# Side-chain changes in a nanobody against a Ketobacter DUF2789 protein

The target was a DUF2789 domain-containing protein from Ketobacter, possibly a single domain of it.

Target sequence: MDSVYYSMCNLFKQLGLPNEPENIDEFIAQHRDLSNGTSIEQAPFWNDSQSQFLKSAIDEDSEWCEAVDQLDARLRY

Starting nanobody, numbered sequentially along the chain: QVQLQESGGGLVQPGGSLRLSCSASGSGFMISRMGWYRQALGKQRELVANIRRGGNAKYIDSVKGRFTISRDNAKNMVYLQMNSLKPEDTAVYFCNARIVFYTPDGEIDDYWGQGTQVTVSS

Predicted starting complex, target first:
């Protein structure tokens, strides 16, 4: 069982972002108007390393994939 | 609401092939992972194979080299190609999907189909 390590908070740590629940909510509120035509890893608010981490997580089907999927869904709400 | 519908089961001789399909209907979600479980008479349900959004597949040892899982993300479909079937593959096969909803919380949950019977008779 490893879902705690691959949590939304730890995903934000991996992205180098403030990772408390309040920070996560604020990030999503700030950026949630993500266009349906834009893949999450291609959103304009990521730096290059953040974008590459996300692309790798999806392409390589990593253990981060579920947290990335949840973030993706929340950004398009 | 999300509903999963399996198809493609049936009766086949040993060494034969079947292709199972599962469609997910509904809106307001994405599918994180899809897969197949099976339950033989008198046994517990077991994973057969699953595949995540990126296409990486995992299989139990007893089906490796014989079964292939694939998915079509645009159609919300998952497929299980079953080759070189054996009597021990006889079971009800269930589709499973791990669904993420477009909601403020990004809720995630597992959904199951009703199952489709696969019978391999000698």
């Amino acid at each position: 069982m490893d879902s705690v390590y691959y949590s939304m908070c730890n995903l934000f740590k991996q992205l180098g972002l403030p990772n408390e629940p309040e920070n996560i909510d604020e990030f999503i509120a700030q950026h949630r108007d993500l266009s349906n035509g834009t893949s999450i890893e291609q959103a304009p608010f990521w730096n290059d390393s953040q974008s590459q981490f996300l692309k790798s997580a999806i392409d390589e089907d990593s253990e981060w994939c579920e947290a990335v999927d949840q973030l993706d869904a929340r950004l398009r709400y | 609401q999300v509903q999963l519908q399996e198809s493609g089961g049936g009766l086949v001789q040993p060494g034969g092939s079947l292709r199972l399909s599962c469609s997910a209907s509904g809106s307001g979600f994405m599918i994180s992972r899809m897969g197949w479980y099976r339950q033989a008479l008198g046994k517990q349900r077991e994973l057969v194979a699953n595949i995540r959004r990126g296409g990486n597949a995992k299989y139990i040892d007893s089906v490796k080299g014989r079964f292939t899982i694939s998915r079509d993300n645009a159609k919300n479909m998952v497929y299980l190609q079953m080759n070189s079937l054996k009597p021990e593959d006889t079971a009800v096969y269930f589709c499973n999907a791990r669904i993420v909803f477009y909601t403020p919380d990004g809720e995630i949950d597992d959904y199951w189909g009703q199952g489709t019977q696969v019978t391999v008779s000698s």

All structures described here were computed, and every binding outcome is a prediction drawn from them, not a measurement.

## S32K

The first candidate, S32K in CDR1, was predicted to weaken binding greatly. The binder's Ser32 had hydrogen-bonded to and rested against Asp69 in a target helix, whereas the lysine variant could not be placed reliably. Despite its complementary charge, lysine may have been too long for this spot. The starting design was retained.

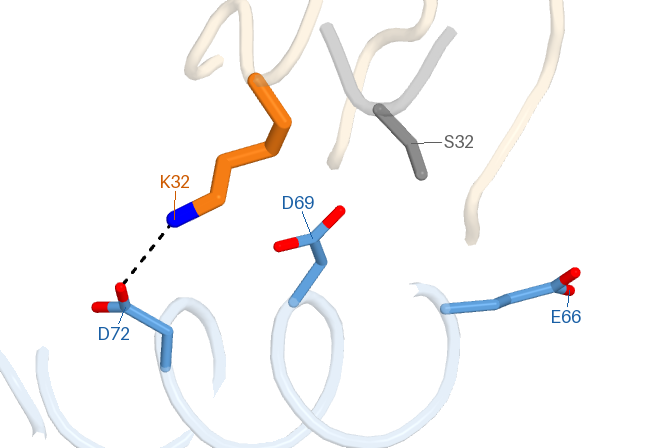
S32K is shown near target Glu66, Asp69 and Asp72, with the old side chain gray, the new one orange and target residues blue. In every panel, a dashed line is a polar contact in that particular model; only those that persist from model to model count as bonds in the text.

## Y102L and P104V

Pairing Y102L with P104V in CDR3 also weakened predicted binding sharply. Tyr102 had lain against target Ala73, while Pro104 had met target Tyr77 and hydrogen-bonded through its backbone to Arg74. No dependable arrangement emerged with the two aliphatic replacements. Losing either ring could have been responsible, and both changes were discarded.

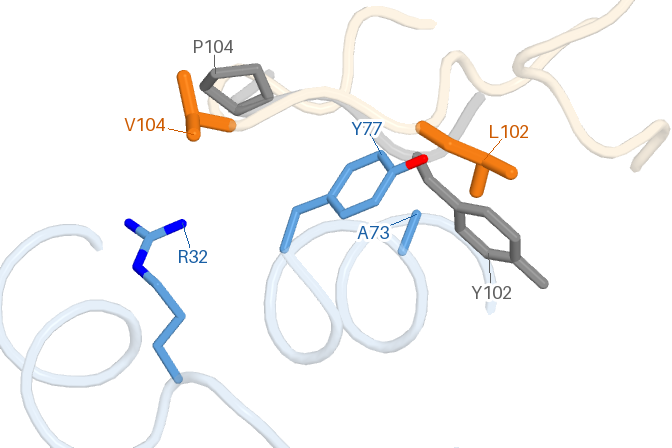
Y102L and P104V are shown with target Arg32, Ala73 and Tyr77.

## N56R

N56R in CDR2 left predicted binding about the same. Asn56 had contacted Asp61 in a target loop, with a hydrogen bond involving backbone. Arginine instead bonded to the backbone of target Asp59 and lay along Glu60 and Asp61, apparently an even exchange. Asparagine stayed.

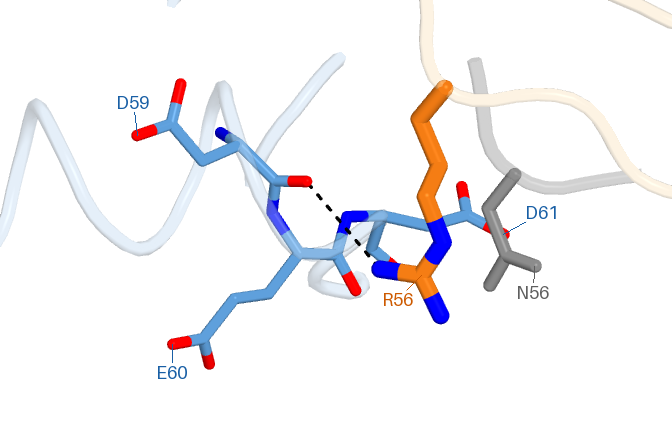
N56R is shown with target Asp59, Glu60 and Asp61.

## R53Y

Binding was predicted to weaken with R53Y in CDR2. Arg53 had formed salt bridges with target Asp69 and Asp72, and the tyrosine variant had no trustworthy binding mode. A neutral ring cannot pair with carboxylates as arginine does, which probably explained the loss. The change was dropped.

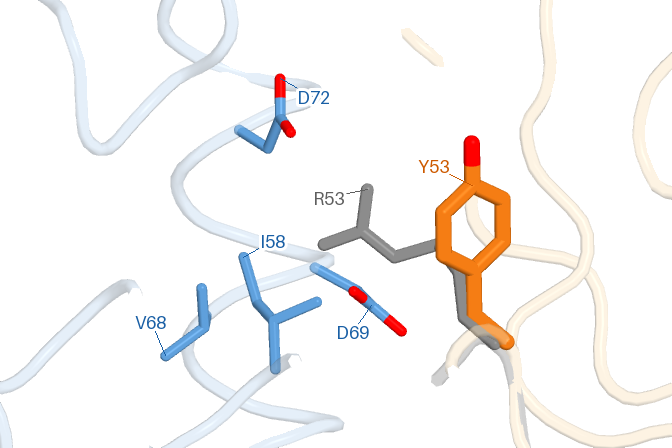
R53Y, laid onto the earlier design's pose, is shown with target Ile58, Val68, Asp69 and Asp72.

## F101R and D109G

Together, F101R and D109G in CDR3 were predicted to strengthen binding. Position 101 only grazed target Ala73 as either residue, and position 109 had no persistent contact before or after. Both changes made the binder more positive, which may have suited this acidic target, but neither could be credited alone. This candidate became the best design so far.

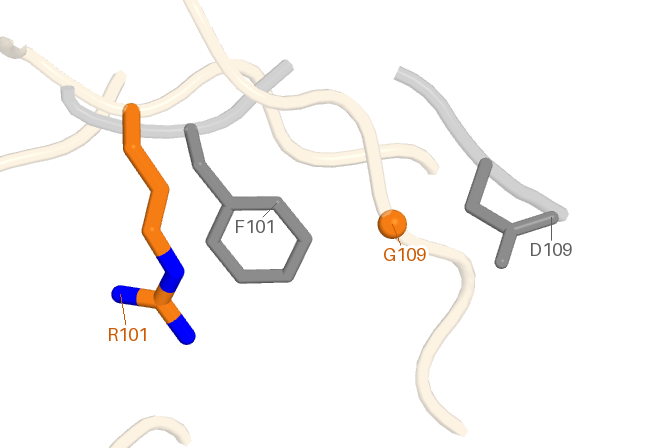
F101R and D109G are shown with no target residue close enough to be drawn.

## P104L

A large weakening of binding was predicted for P104L. Like proline, leucine rested on target Tyr77 and kept the backbone hydrogen bond to Arg74, so the contacts did not explain the result. Proline restricts backbone motion, and leucine may have loosened CDR3 without offering anything in return. Proline was kept.

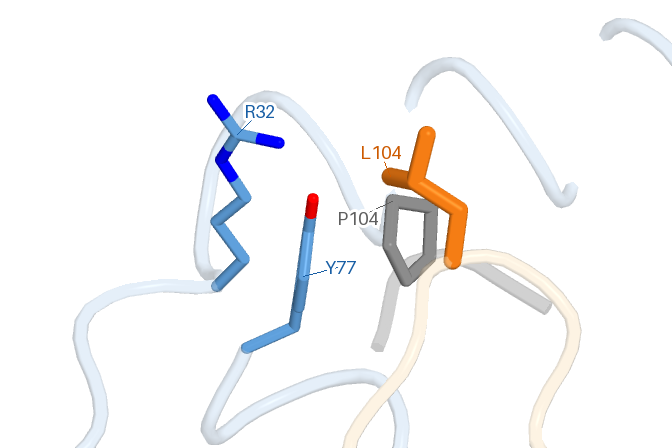
P104L is shown with target Arg32 and Tyr77.

## Y102K and I108H

The CDR3 pair Y102K and I108H was predicted to weaken binding severely. Lys102 preserved tyrosine's contacts with target Ala73 and Arg76 and added a hydrogen bond to Asn36. Ile108 had brushed target Glu66 and Gln70, whereas histidine brushed only Gln70. The binder's Arg33 also gained a salt bridge with Glu66.

The new polar contacts may have failed to repay the loss of hydrophobic surface, or the placing of lysine beside the target's positive Arg76. Neither change was adopted.

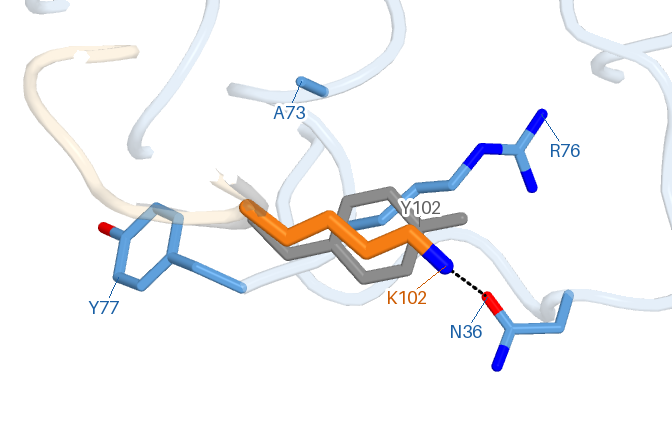
Y102K is shown with target Asn36, Ala73, Arg76 and Tyr77.

## P104I

P104I weakened predicted binding too, though less than leucine had. Isoleucine retained both the contact with target Tyr77 and the backbone bond to Arg74. Again an aliphatic chain reached no new partner, and may simply have cost proline's rigidity. It was not carried forward.

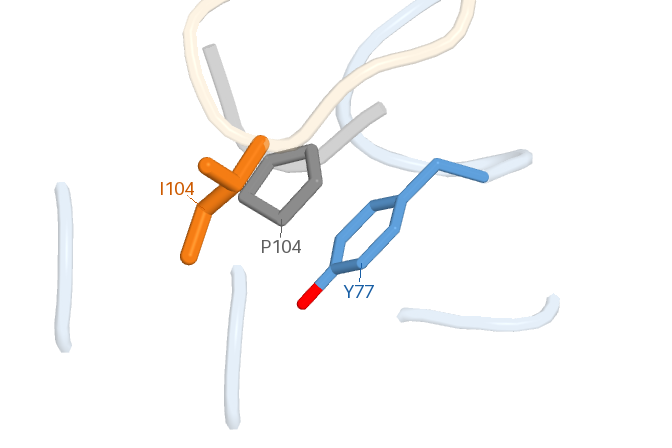
P104I is shown with target Tyr77.

## D105W

With D105W in CDR3, binding was predicted to strengthen. Aspartate and tryptophan both made only glancing contact with target Gln70 and Arg74, and the binder's Ser32 lost its hydrogen bond to Asp69. The contacts thus offered no explanation, although removing another negative charge may have helped against an acidic partner. The candidate became the best design so far.

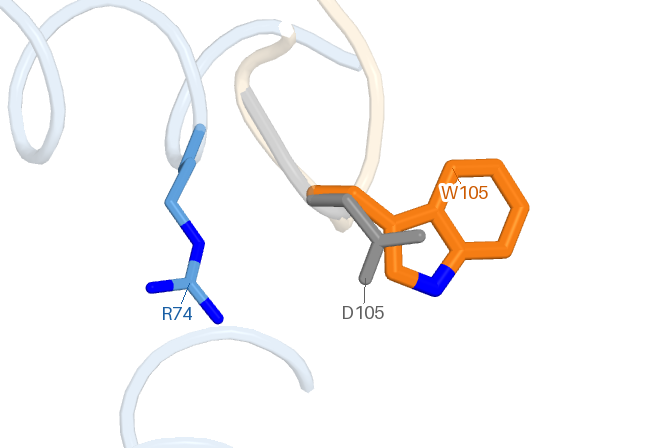
D105W is shown with target Arg74.

## R98E and R101Y

Combining R98E and R101Y in CDR3 was predicted to weaken binding substantially. Arg98 had formed a salt bridge with target Glu66, and glutamate put a like charge beside it instead. Position 101 remained at the fringe of target Ala73. Repulsion was the likelier cause, though it was not isolated from the loss of the second arginine. Both changes were rejected.

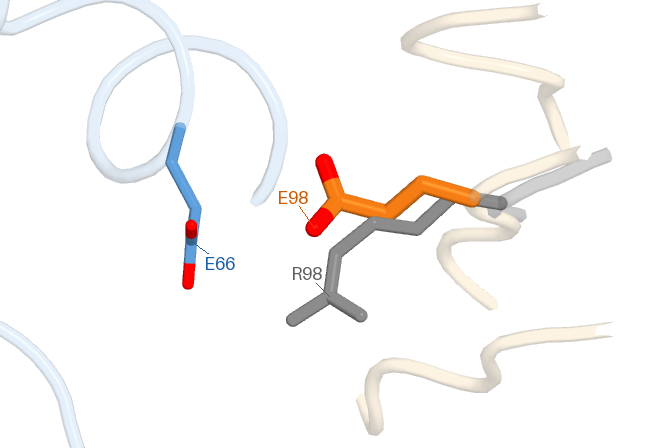
R98E is shown with target Glu66.

## G106A

G106A added only a methyl group to CDR3, yet predicted binding weakened greatly. Alanine kept glycine's backbone hydrogen bond to target Gln70 and pressed against Gln70 and Arg74. The binder's Ser32 regained its bond to Asp69, while Val100 gained contact with Asp69 and Ile108 with Gln70.

In CDR2, however, Arg53 lost its packing against target Ile58 and Asp69, and Asn56 came away from Asp61. The methyl group may have shifted how the whole binder sat. Glycine remained.

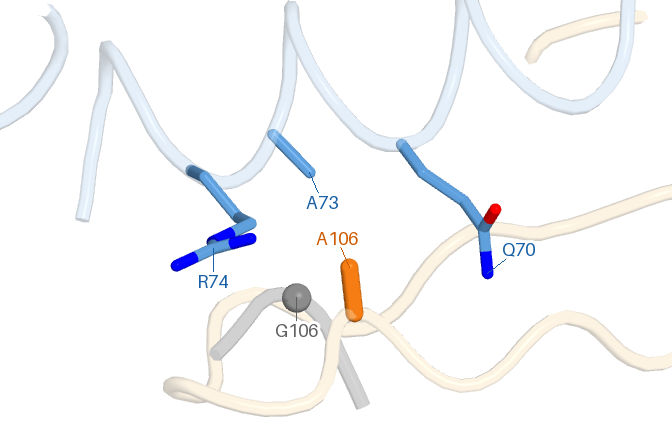
G106A is shown with target Gln70, Ala73 and Arg74.

## V100R and I108N

The candidate carrying V100R and I108N in CDR3 was predicted to weaken binding by a wide margin. Val100 had sat against target Gln70 and Ala73, and Ile108 against Glu66. With both made polar, the position of the binder became uncertain. This stretch of helix plausibly needed nonpolar cover, though the separate effects were unknown. The pair was set aside.

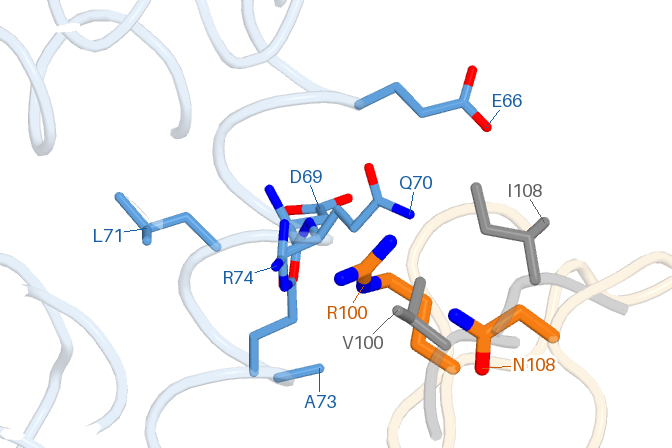
V100R and I108N, laid onto the earlier design's pose, are shown with target Glu66, Asp69, Gln70, Leu71, Ala73 and Arg74.

## V100I and P104F

V100I with P104F strengthened predicted binding. Ile100 kept valine's contacts with target Gln70 and Ala73 and extended to Asp69. Phe104 preserved proline's contact with Tyr77 and backbone bond to Arg74, and also reached target Asp25 and Ile28.

Leucine and isoleucine at 104 had not reached that additional helical surface, so the aromatic ring may have repaid the loss of proline where they could not. Ile100 could also have supplied the gain. Both changes entered the best design so far.

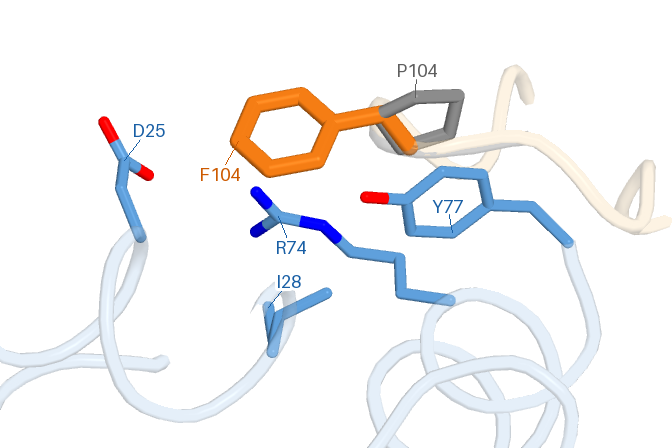
P104F is shown with target Asp25, Ile28, Arg74 and Tyr77.

## K58R

Predicted binding was essentially unaltered by K58R in CDR2. Lysine had scarcely reached target Asp61, whereas arginine formed a salt bridge with it. The binder's Arg52 already paired with that aspartate, perhaps leaving little to gain. Lysine was retained.

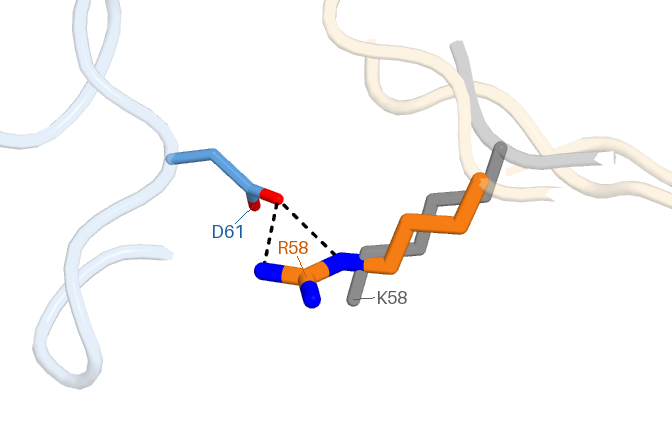
K58R is shown with target Asp61.

## M30R

M30R in CDR1 brought a marked weakening of predicted binding. Met30 had covered target Asp69, Asp72 and Ala73. Arginine contacted the aspartates and formed salt bridges with them, but left Ala73. The binder's Ser32 moved from Asp69 to a hydrogen bond with Glu66, Arg52 bonded to the backbone of Asp61, and Arg98 settled against Glu66. Meanwhile, Arg52 lost target Cys65 and Arg53 lost Ile58.

The added polar contacts seemed a poor trade for the nonpolar ones, and methionine stayed.

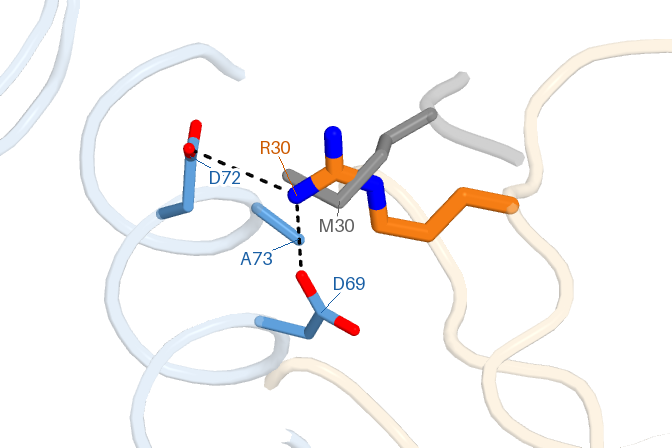
M30R is shown with target Asp69, Asp72 and Ala73.

## M30R and W105M

When M30R was accompanied by W105M, binding was still predicted to weaken, but less steeply. Arg30 again bridged target Asp69 and Asp72, and the contacts with Ala73, Cys65 and Ile58 were again lost. The binder's Ser32 shifted to Glu66, and Arg33 gained a salt bridge with target Asp2. Met105, like tryptophan, only skimmed Gln70 and Arg74, so its own contacts did not explain the milder loss. Neither change was kept.

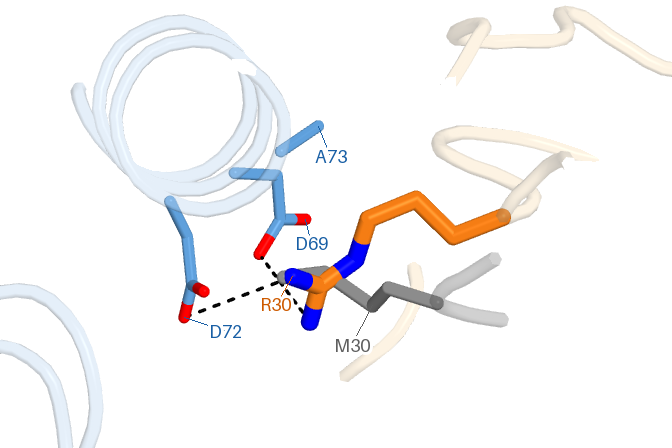
M30R is shown in this paired candidate with target Asp69, Asp72 and Ala73.

## R52H

R52H in CDR2 was predicted to strengthen binding. Arg52 had formed a salt bridge with target Asp61 and touched Cys65. Histidine nestled against Ile58, Asp61 and Cys65 and hydrogen-bonded to Asp69. The binder's Arg33 took over the salt bridge with Asp61 and Ser32 recovered its bond to Asp69, although Arg53 lost contact with Ile58.

A compact ring able both to pack and to hydrogen-bond appeared to suit this partly nonpolar site. The change was adopted.

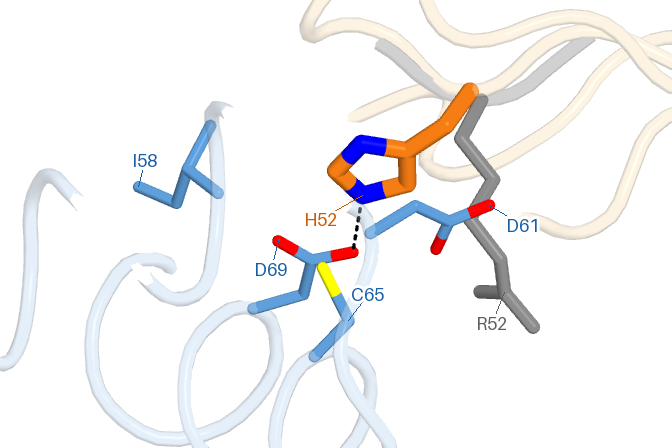
R52H is shown with target Ile58, Asp61, Cys65 and Asp69.

## The resulting design and the target's preferences

The best design overall carried R52H, V100I, F101R, P104F, D105W and D109G. It was predicted to bind far more strongly than the starting nanobody, with a confidently modelled interface.

Final sequence: QVQLQESGGGLVQPGGSLRLSCSASGSGFMISRMGWYRQALGKQRELVANIHRGGNAKYIDSVKGRFTISRDNAKNMVYLQMNSLKPEDTAVYFCNARIIRYTFWGEIGDYWGQGTQVTVSS

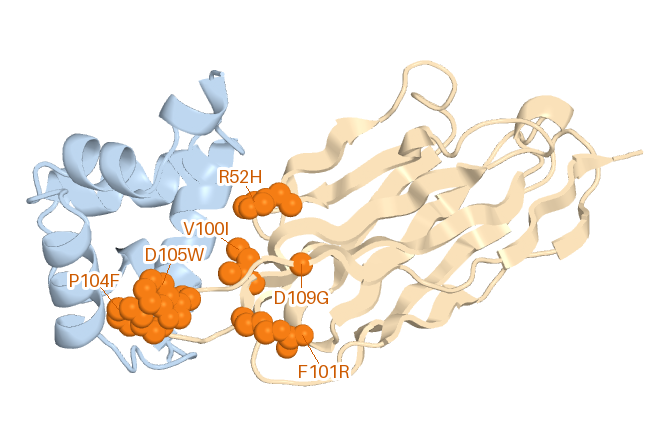
The whole final complex is shown with the target pale blue, the binder pale orange and side chains that differ from the start as orange spheres.

The predictions favor a binder that meets the target's acidic residues at specific points: Arg53 with Asp69 and Asp72, Arg98 with Glu66, and Arg33 with Asp61. Near target Asp69, they favor a small Ser32 and the hydrogen-bonding ring of His52, which also covers Ile58 and Cys65.

They also favor hydrophobic cover along the target helix, with Met30, Ile100 and Tyr102 around Ala73 and Ile108 against Glu66. Phe104 reaches target Asp25, Ile28 and Tyr77, while Gly106 bonds to Gln70 and appears to leave no room for a side chain. Support for the choices at 100, 102 and 108, and for phenylalanine at 104, comes from paired changes. Shedding negative charge at peripheral CDR3 positions may also help.

The predictions argue against lysine at 32, alanine at 106, aliphatic replacements for proline at 104, removing the charge at 53 or reversing it at 98, and making the hydrophobic positions polar. Extra salt bridges at 30 and 58 brought no predicted benefit, so added positive charge appears useful only where it preserves the surrounding fit.